# Nanobody substitutions at the interface with an Hpt domain-containing protein

The target is an Hpt domain-containing protein from Burkholderiales.

Target sequence: MTIVSVASFEDESEVLDRTSLAKLAQLDPSGQSRLVERVLTTYQGSLARLRQQIVVGGVGADPSALRMGVHTLKSSSASIGALQLSQLCAEVEQTLREGRTEQLPGLVAQLQREADRVDAAVRRLMAV

Starting nanobody, numbered sequentially along the chain: EVQLVESGGGLVQAGGSLRLSCVASGITLSGDIVAWYRQPPGNERDWVATILPDMTFYADSVKGRFTVSRDNAKNTLYLQMNSLEPEDTATYYCWDLDHDIWGQGTLVTVSS

Computed backbone of the complex, before any changes:
Amino acid sequence: MTIVSVASFEDESEVLDRTSLAKLAQLDPSGQSRLVERVLTTYQGSLARLRQQIVVGGVGADPSALRMGVHTLKSSSASIGALQLSQLCAEVEQTLREGRTEQLPGLVAQLQREADRVDAAVRRLMAV
Amino acid sequence: EVQLVESGGGLVQAGGSLRLSCVASGITLSGDIVAWYRQPPGNERDWVATILPDMTFYADSVKGRFTVSRDNAKNTLYLQMNSLEPEDTATYYCWDLDHDIWGQGTLVTVSS
Repeated sequence: MTIVSVASFEDESEVLDRTSLAKLAQLDPSGQSRLVERVLTTYQGSLARLRQQIVVGGVGADPSALRMGVHTLKSSSASIGALQLSQLCAEVEQTLREGRTEQLPGLVAQLQREADRVDAAVRRLMAV
Repeated sequence: EVQLVESGGGLVQAGGSLRLSCVASGITLSGDIVAWYRQPPGNERDWVATILPDMTFYADSVKGRFTVSRDNAKNTLYLQMNSLEPEDTATYYCWDLDHDIWGQGTLVTVSS
């Protein structure tokens, strides 16, 4: 059973895993290279592009584009601590592998809603 | 059991090139965040480059001269170093962030 969690609107740590972000920060402990900001900025561009690819590929229009889009987004999201988005990408990927296309519209909708939350969380982190 | 082993270091003249390798055993590098660091003689360890599954980043001092890459089939991370300068002299280390494991280092000496 999938547990639906109503996360607090103000708790970005539930959208972006704090431990994952702290690990990234270790690569640039002085902050002089602004590595975390550079990663998040690059991720924002990737998220926008891959969401569009998933839209085009979704609901049976292009299963290959959908599969490639969620595969890439799964890995990229995990890298920045967007673990729920990464998990939703994995579920879409598995559903495609199993050929259970009747579940795809609901899963893609969940994925897009979580992507909105991730985008907002990233924007909030970068505005500070 | 789990280790990273760097190789490819050596003595090279300024303007030259070297390619460093970091071979993993006991873990799979695919999907991990992995980085190159260097420690110049008598100085602190400095960040050089980082590779994520689909993104790469470089310190300003090496951007345009160094390229990091990964060969998942060989479980190996590479650092291609071009246009080497004496200031690049250092022991170079790879670090797998996800497993928190460092290599032993490989010395690069750039002579003027």

All structures and binding outcomes here are computational predictions, and none has been measured by experiment.

## The CDR2 loop

The first candidate carries F57E, which exchanges an aromatic ring in the binder's CDR2 for a negative charge. The starting nanobody cannot be placed reliably on the target, so Phe57 has no assignable partners. The result is a predicted loss. The Glu57 variant is just as uncertain in its placement, leaving no contacts to explain the difference.

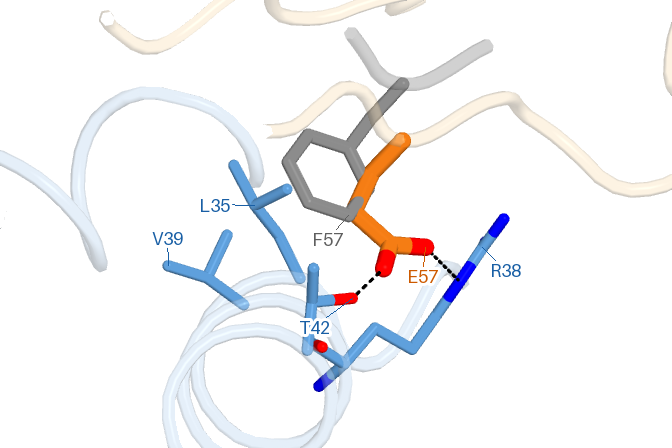
F57E near target Leu35, Arg38, Val39 and Thr42, with the old side chain in gray, the new one in orange and target residues in blue. Only one of the repeated predictions is pictured each time, with dashes for its possible hydrogen bonds; the discussion ignores those that don't recur across predictions.

P53K, also made on the starting sequence, replaces a rigid proline of unknown contacts with a long, positively charged lysine. This too gives a predicted loss. The binding geometry remains unresolved, and the cause cannot be traced to any target residue.

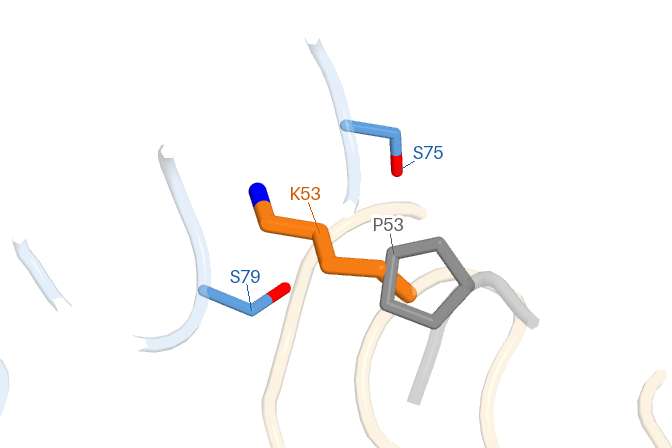
The P53K site with target Ser75 and Ser79.

L52W puts a bulky indole in place of the binder's Leu52, whose partners are likewise undefined. Predicted binding declines, and the starting sequence remains the running best. The nanobody still finds no dependable orientation, so excess bulk is only a possible explanation.

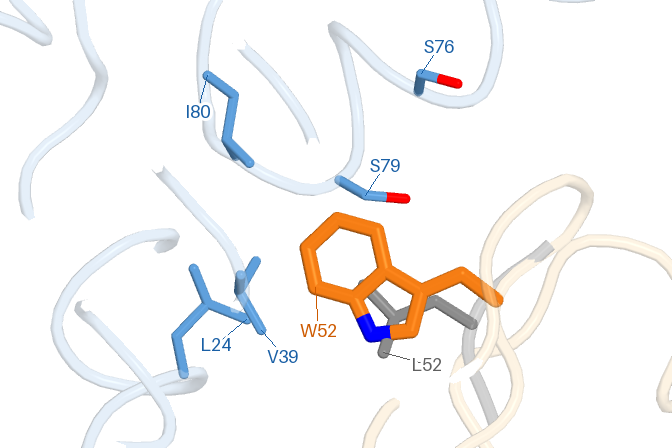
L52W shown beside target Leu24, Val39, Ser76, Ser79 and Ile80.

T50V keeps the branched shape of the binder's Thr50, which has no established contacts, but swaps its hydroxyl for a methyl group. A large predicted gain follows, and this candidate becomes the running best. The complex now has a well-defined arrangement, with Val50 resting against target Leu27. Burying a hydroxyl without a hydrogen-bond partner is costly, so a fully nonpolar side chain probably suits this leucine better.

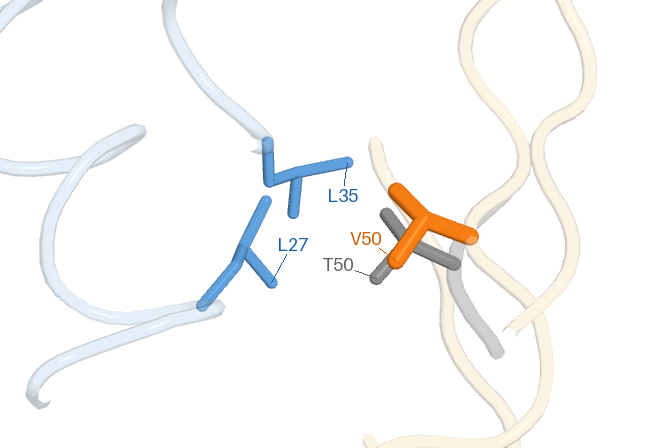
Close-up of T50V with target Leu27 and Leu35.

On the T50V background, the binder's Leu52 lies against target Ser79. L52N substitutes a polar amide of similar size. The predicted loss is large, and the model no longer settles on a binding mode. Since the size changes little, position 52 appears to need hydrophobic character, though the tryptophan result suggests that this alone is not enough.

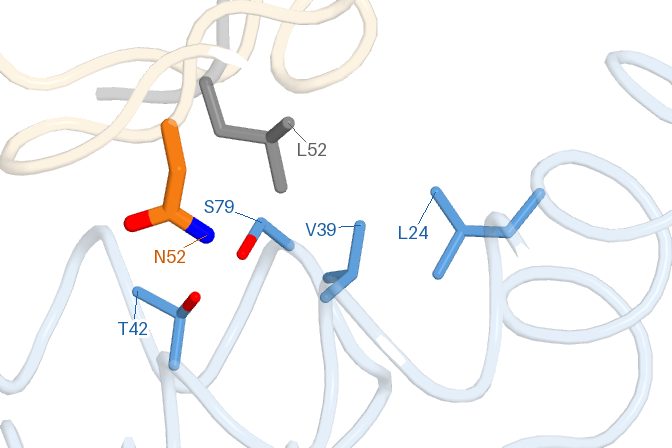
L52N among target Leu24, Val39, Thr42 and Ser79.

## CDR3 and CDR1 around target Leu27

W95S removes the CDR3 indole that covers target Gln26 and Leu27. The candidate shows a predicted loss against the running best. Ser95 makes no consistent contact with the target, and the binder's Leu97 parts from target Lys23, although Val50 picks up target Leu35. Serine is probably too short to replace the broad surface that tryptophan offers Leu27.

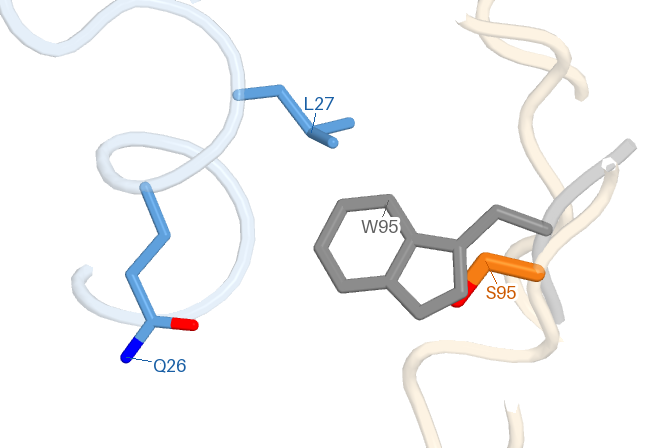
Position 95 in W95S, with target Gln26 and Leu27.

In CDR1, the binder's Ile33 only grazes target Leu24, Leu27 and Ser79. I33L moves the side-chain branch one carbon farther from the backbone. The prediction is again a loss. Leu33 sits more firmly against Leu24 and Val50 reaches target Leu35, but the binder's Phe57 loses its contact with Leu35. The tighter local fit may come at the expense of packing elsewhere.

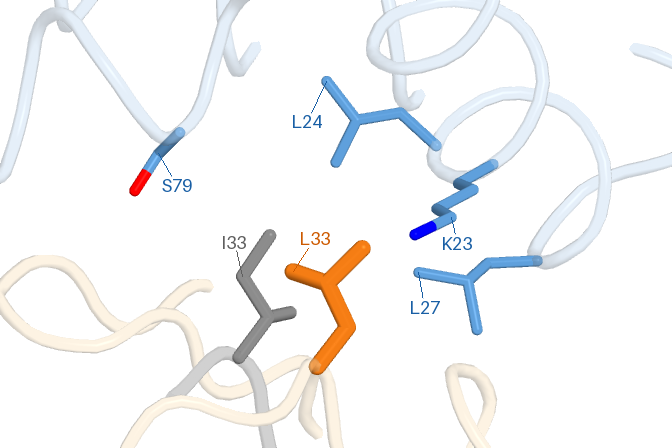
I33L alongside target Lys23, Leu24, Leu27 and Ser79.

L97Y introduces a phenol ring in CDR3, where the binder's Leu97 meets target Lys23 and Leu27. It produces a large predicted loss, and the T50V design stays the running best. The complex becomes too uncertain to assign contacts to Tyr97. One plausible reading is that the long, rigid ring does not fit a space that accommodates a smaller aliphatic group.

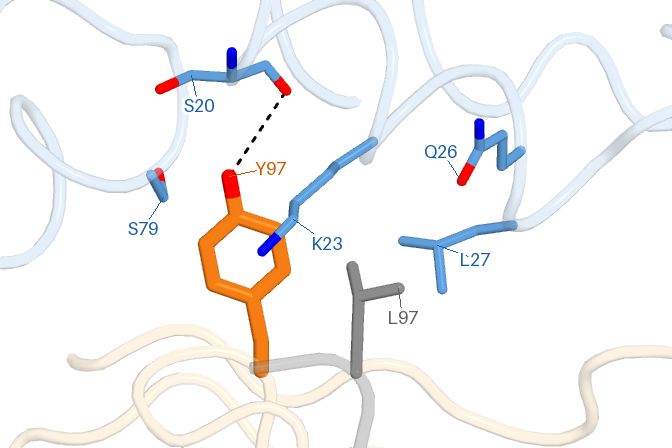
The L97Y site with target Ser20, Lys23, Gln26, Leu27 and Ser79.

## CDR2 near target Ser75 and Ser79

L52I changes the leucine that contacts target Ser79 into its β-branched isomer. This brings a predicted gain, making T50V/L52I the running best. Ile52 now engages target Val39, and the binder's Ile33 closes in on target Leu27. The new shape seems to direct hydrophobic surface toward nonpolar partners. Together with the losses for tryptophan and asparagine, this points to a medium-sized aliphatic residue at position 52.

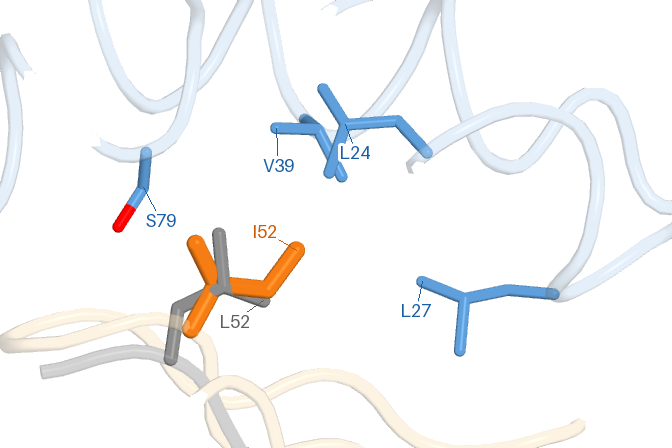
L52I in relation to target Leu24, Leu27, Val39 and Ser79.

Next to it, the binder's Pro53 touches target Ser75. P53A removes the proline ring and leaves a methyl group. Predicted binding registers another gain, and T50V/L52I/P53A takes over as the running best. Ala53 contacts both Ser75 and Ser76. A small side chain may let the loop lie closer to this helix, which would also fit the earlier loss with lysine.

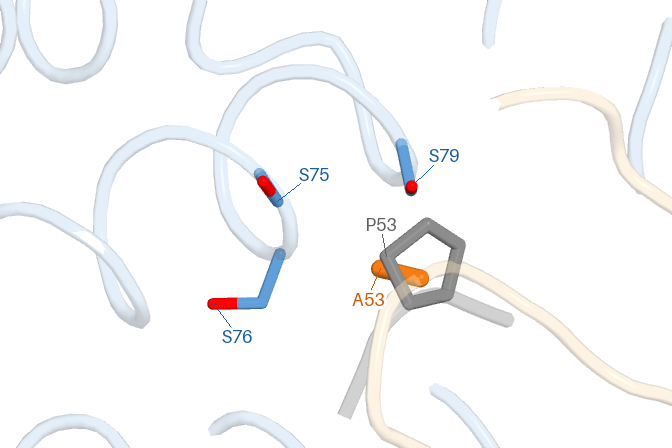
Close-up of P53A with target Ser75, Ser76 and Ser79.

## Polar and charged contacts of CDR2 and CDR3

The binder's Asp98 in CDR3 forms a salt bridge with target Lys23. D98S replaces the carboxylate with a neutral hydroxyl. The prediction is essentially unchanged, and the substitution is not carried forward. Ser98 only brushes Lys23, so the salt bridge appears to contribute little. This is common for charge pairs that must compete with water.

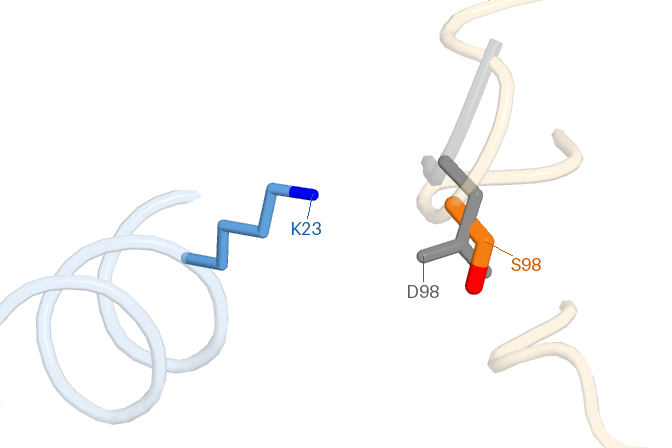
D98S opposite target Lys23.

In the running best, the binder's Phe57 spans target Leu35, Arg38, Val39 and Thr42. F57K trades this CDR2 ring for a flexible, positively charged chain. The outcome is a large predicted loss. Lys57 still reaches Leu35, Val39 and Thr42, and adds a hydrogen bond to Thr42, but no longer lies against Arg38. That bond apparently cannot make up for the missing ring and for a charge placed beside hydrophobic residues and an arginine.

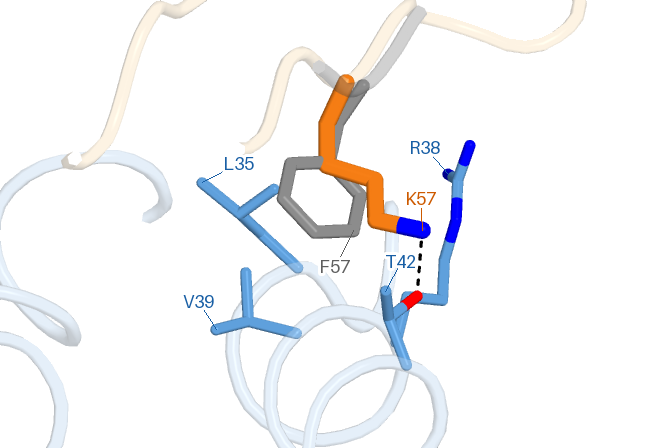
F57K with target Leu35, Arg38, Val39 and Thr42.

D100K reverses the charge of the binder's Asp100, a CDR3 residue with no persistent partner on the target. Neither a gain nor a loss is predicted, so Asp100 stays. Lys100 comes just within reach of target Gln26, while the binder's Val50 and Trp95 lose their contacts with target Leu27. Position 100 seems peripheral, but the contacts do not explain why those changes at Leu27 carry no apparent cost.

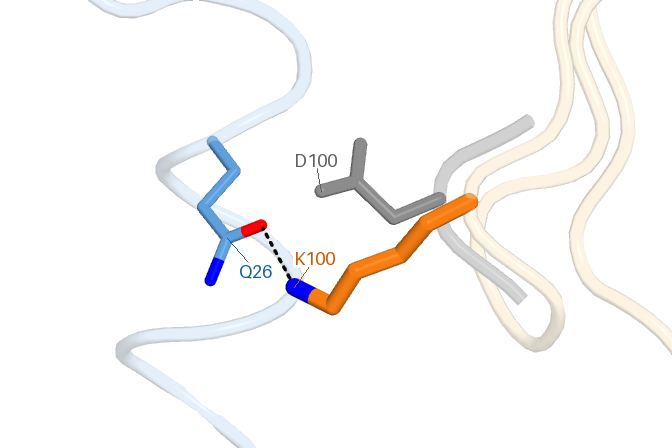
The D100K site and target Gln26.

D54T removes a negative charge from CDR2, where the binder's Asp54 rests against target Thr72. This candidate is level with the running best in predicted binding and is not adopted. Thr54 makes only glancing contact with Thr72 and Ser75. Neither the charge nor the closer fit of aspartate appears important at this polar patch.

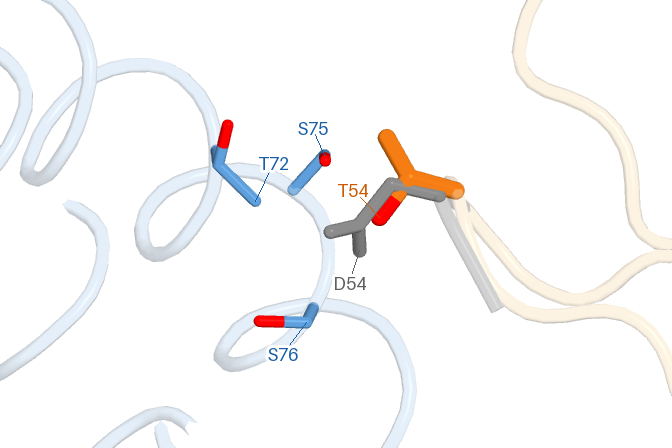
D54T near target Thr72, Ser75 and Ser76.

## Nonpolar contacts of CDR3 and CDR2

The binder's Leu97 now contacts target Lys23, Gln26 and Leu27, and L97I changes only its branching. There is no appreciable predicted change, and leucine is retained. Ile97 keeps Lys23 and Leu27 but not Gln26. In the binder's framework, Trp47 loses contact with target Asp28, while Asp46 is no longer close to that same negative charge, and these effects may offset each other. Given the tyrosine result, position 97 seems to accept either isomer but not a large ring.

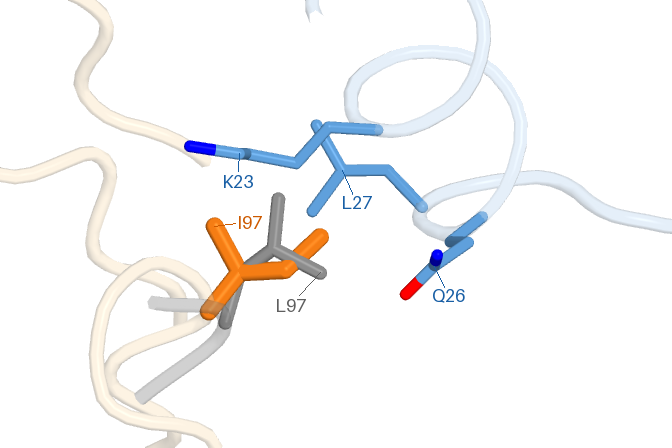
L97I beside target Lys23, Gln26 and Leu27.

F57Y adds a hydroxyl to the binder ring that lies across target Leu35, Arg38, Val39 and Thr42. A large predicted loss results, leaving the running best in place. Tyr57 keeps the same partners, so its own contacts do not account for the drop. Elsewhere, the binder's Ile52 loses target Val39 and gains Leu27, Asp54 leaves Thr72, and Val50 gains Leu35. The hydroxyl may be poorly accommodated and shift CDR2. All the replacements tried here, glutamate, lysine and tyrosine, are more polar than phenylalanine, which suggests a need for a wholly nonpolar side chain.

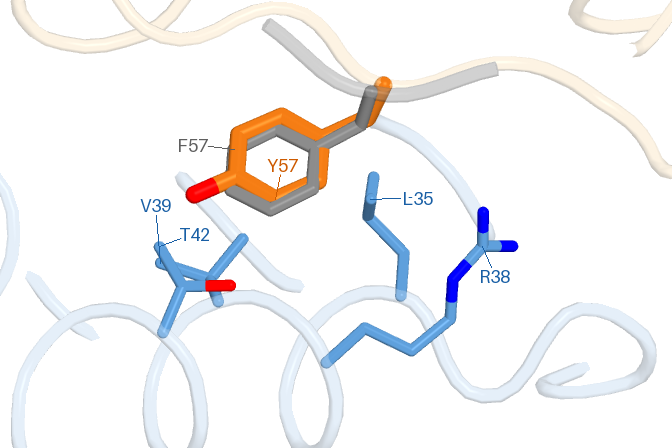
Close-up of F57Y with target Leu35, Arg38, Val39 and Thr42.

## The resulting interface

The best design overall is T50V/L52I/P53A. It shows a large predicted gain over the starting nanobody, and its interface is modelled with confidence.

Final sequence: EVQLVESGGGLVQAGGSLRLSCVASGITLSGDIVAWYRQPPGNERDWVAVIIADMTFYADSVKGRFTVSRDNAKNTLYLQMNSLEPEDTATYYCWDLDHDIWGQGTLVTVSS

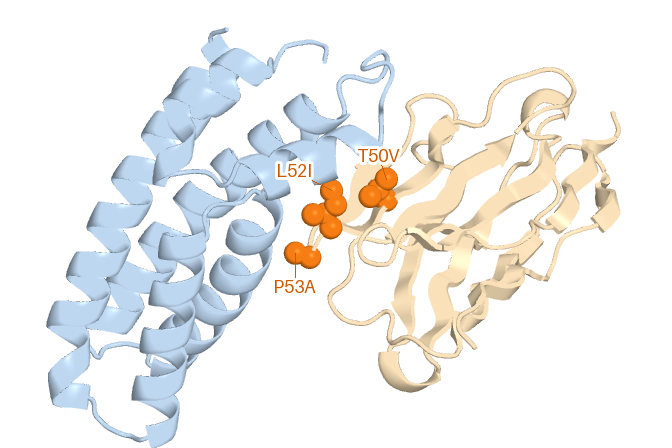
The whole final complex, with the target in pale blue, the binder in pale orange and the side chains that differ from the start as orange spheres.

The predictions favor a binder that covers the hydrophobic face of the target's helices. Target Leu27 is central, surrounded by the binder's Ile33, Val50, Trp95 and Leu97, and its backbone forms a hydrogen bond with framework Tyr37. Binder Ile52 contacts target Leu24 and Val39, while Phe57 covers Leu35, Arg38, Val39 and Thr42. Further support comes from binder Trp47 at target Asp28, Ser33 and Leu35, Met55 at Thr42, and a backbone hydrogen bond from Tyr58 to Arg38. Those supporting residues are untested, as are the like-charge pairings of binder Asp46 with target Asp28 and binder Lys63 with target Arg38.

On the binder, the predictions favor nonpolar side chains of closely matched shape: valine at 50, isoleucine at 33 and 52, tryptophan at 95, leucine or isoleucine at 97, and phenylalanine at 57. Facing target Ser75 and Ser76, they favor a small alanine at 53. The aspartates at 54, 98 and 100 can each be replaced as tested with little predicted effect. The predictions argue against polar groups at 50, 52 and 57, large side chains at 52, 53 and 97, and cutting Trp95 down to a small polar residue.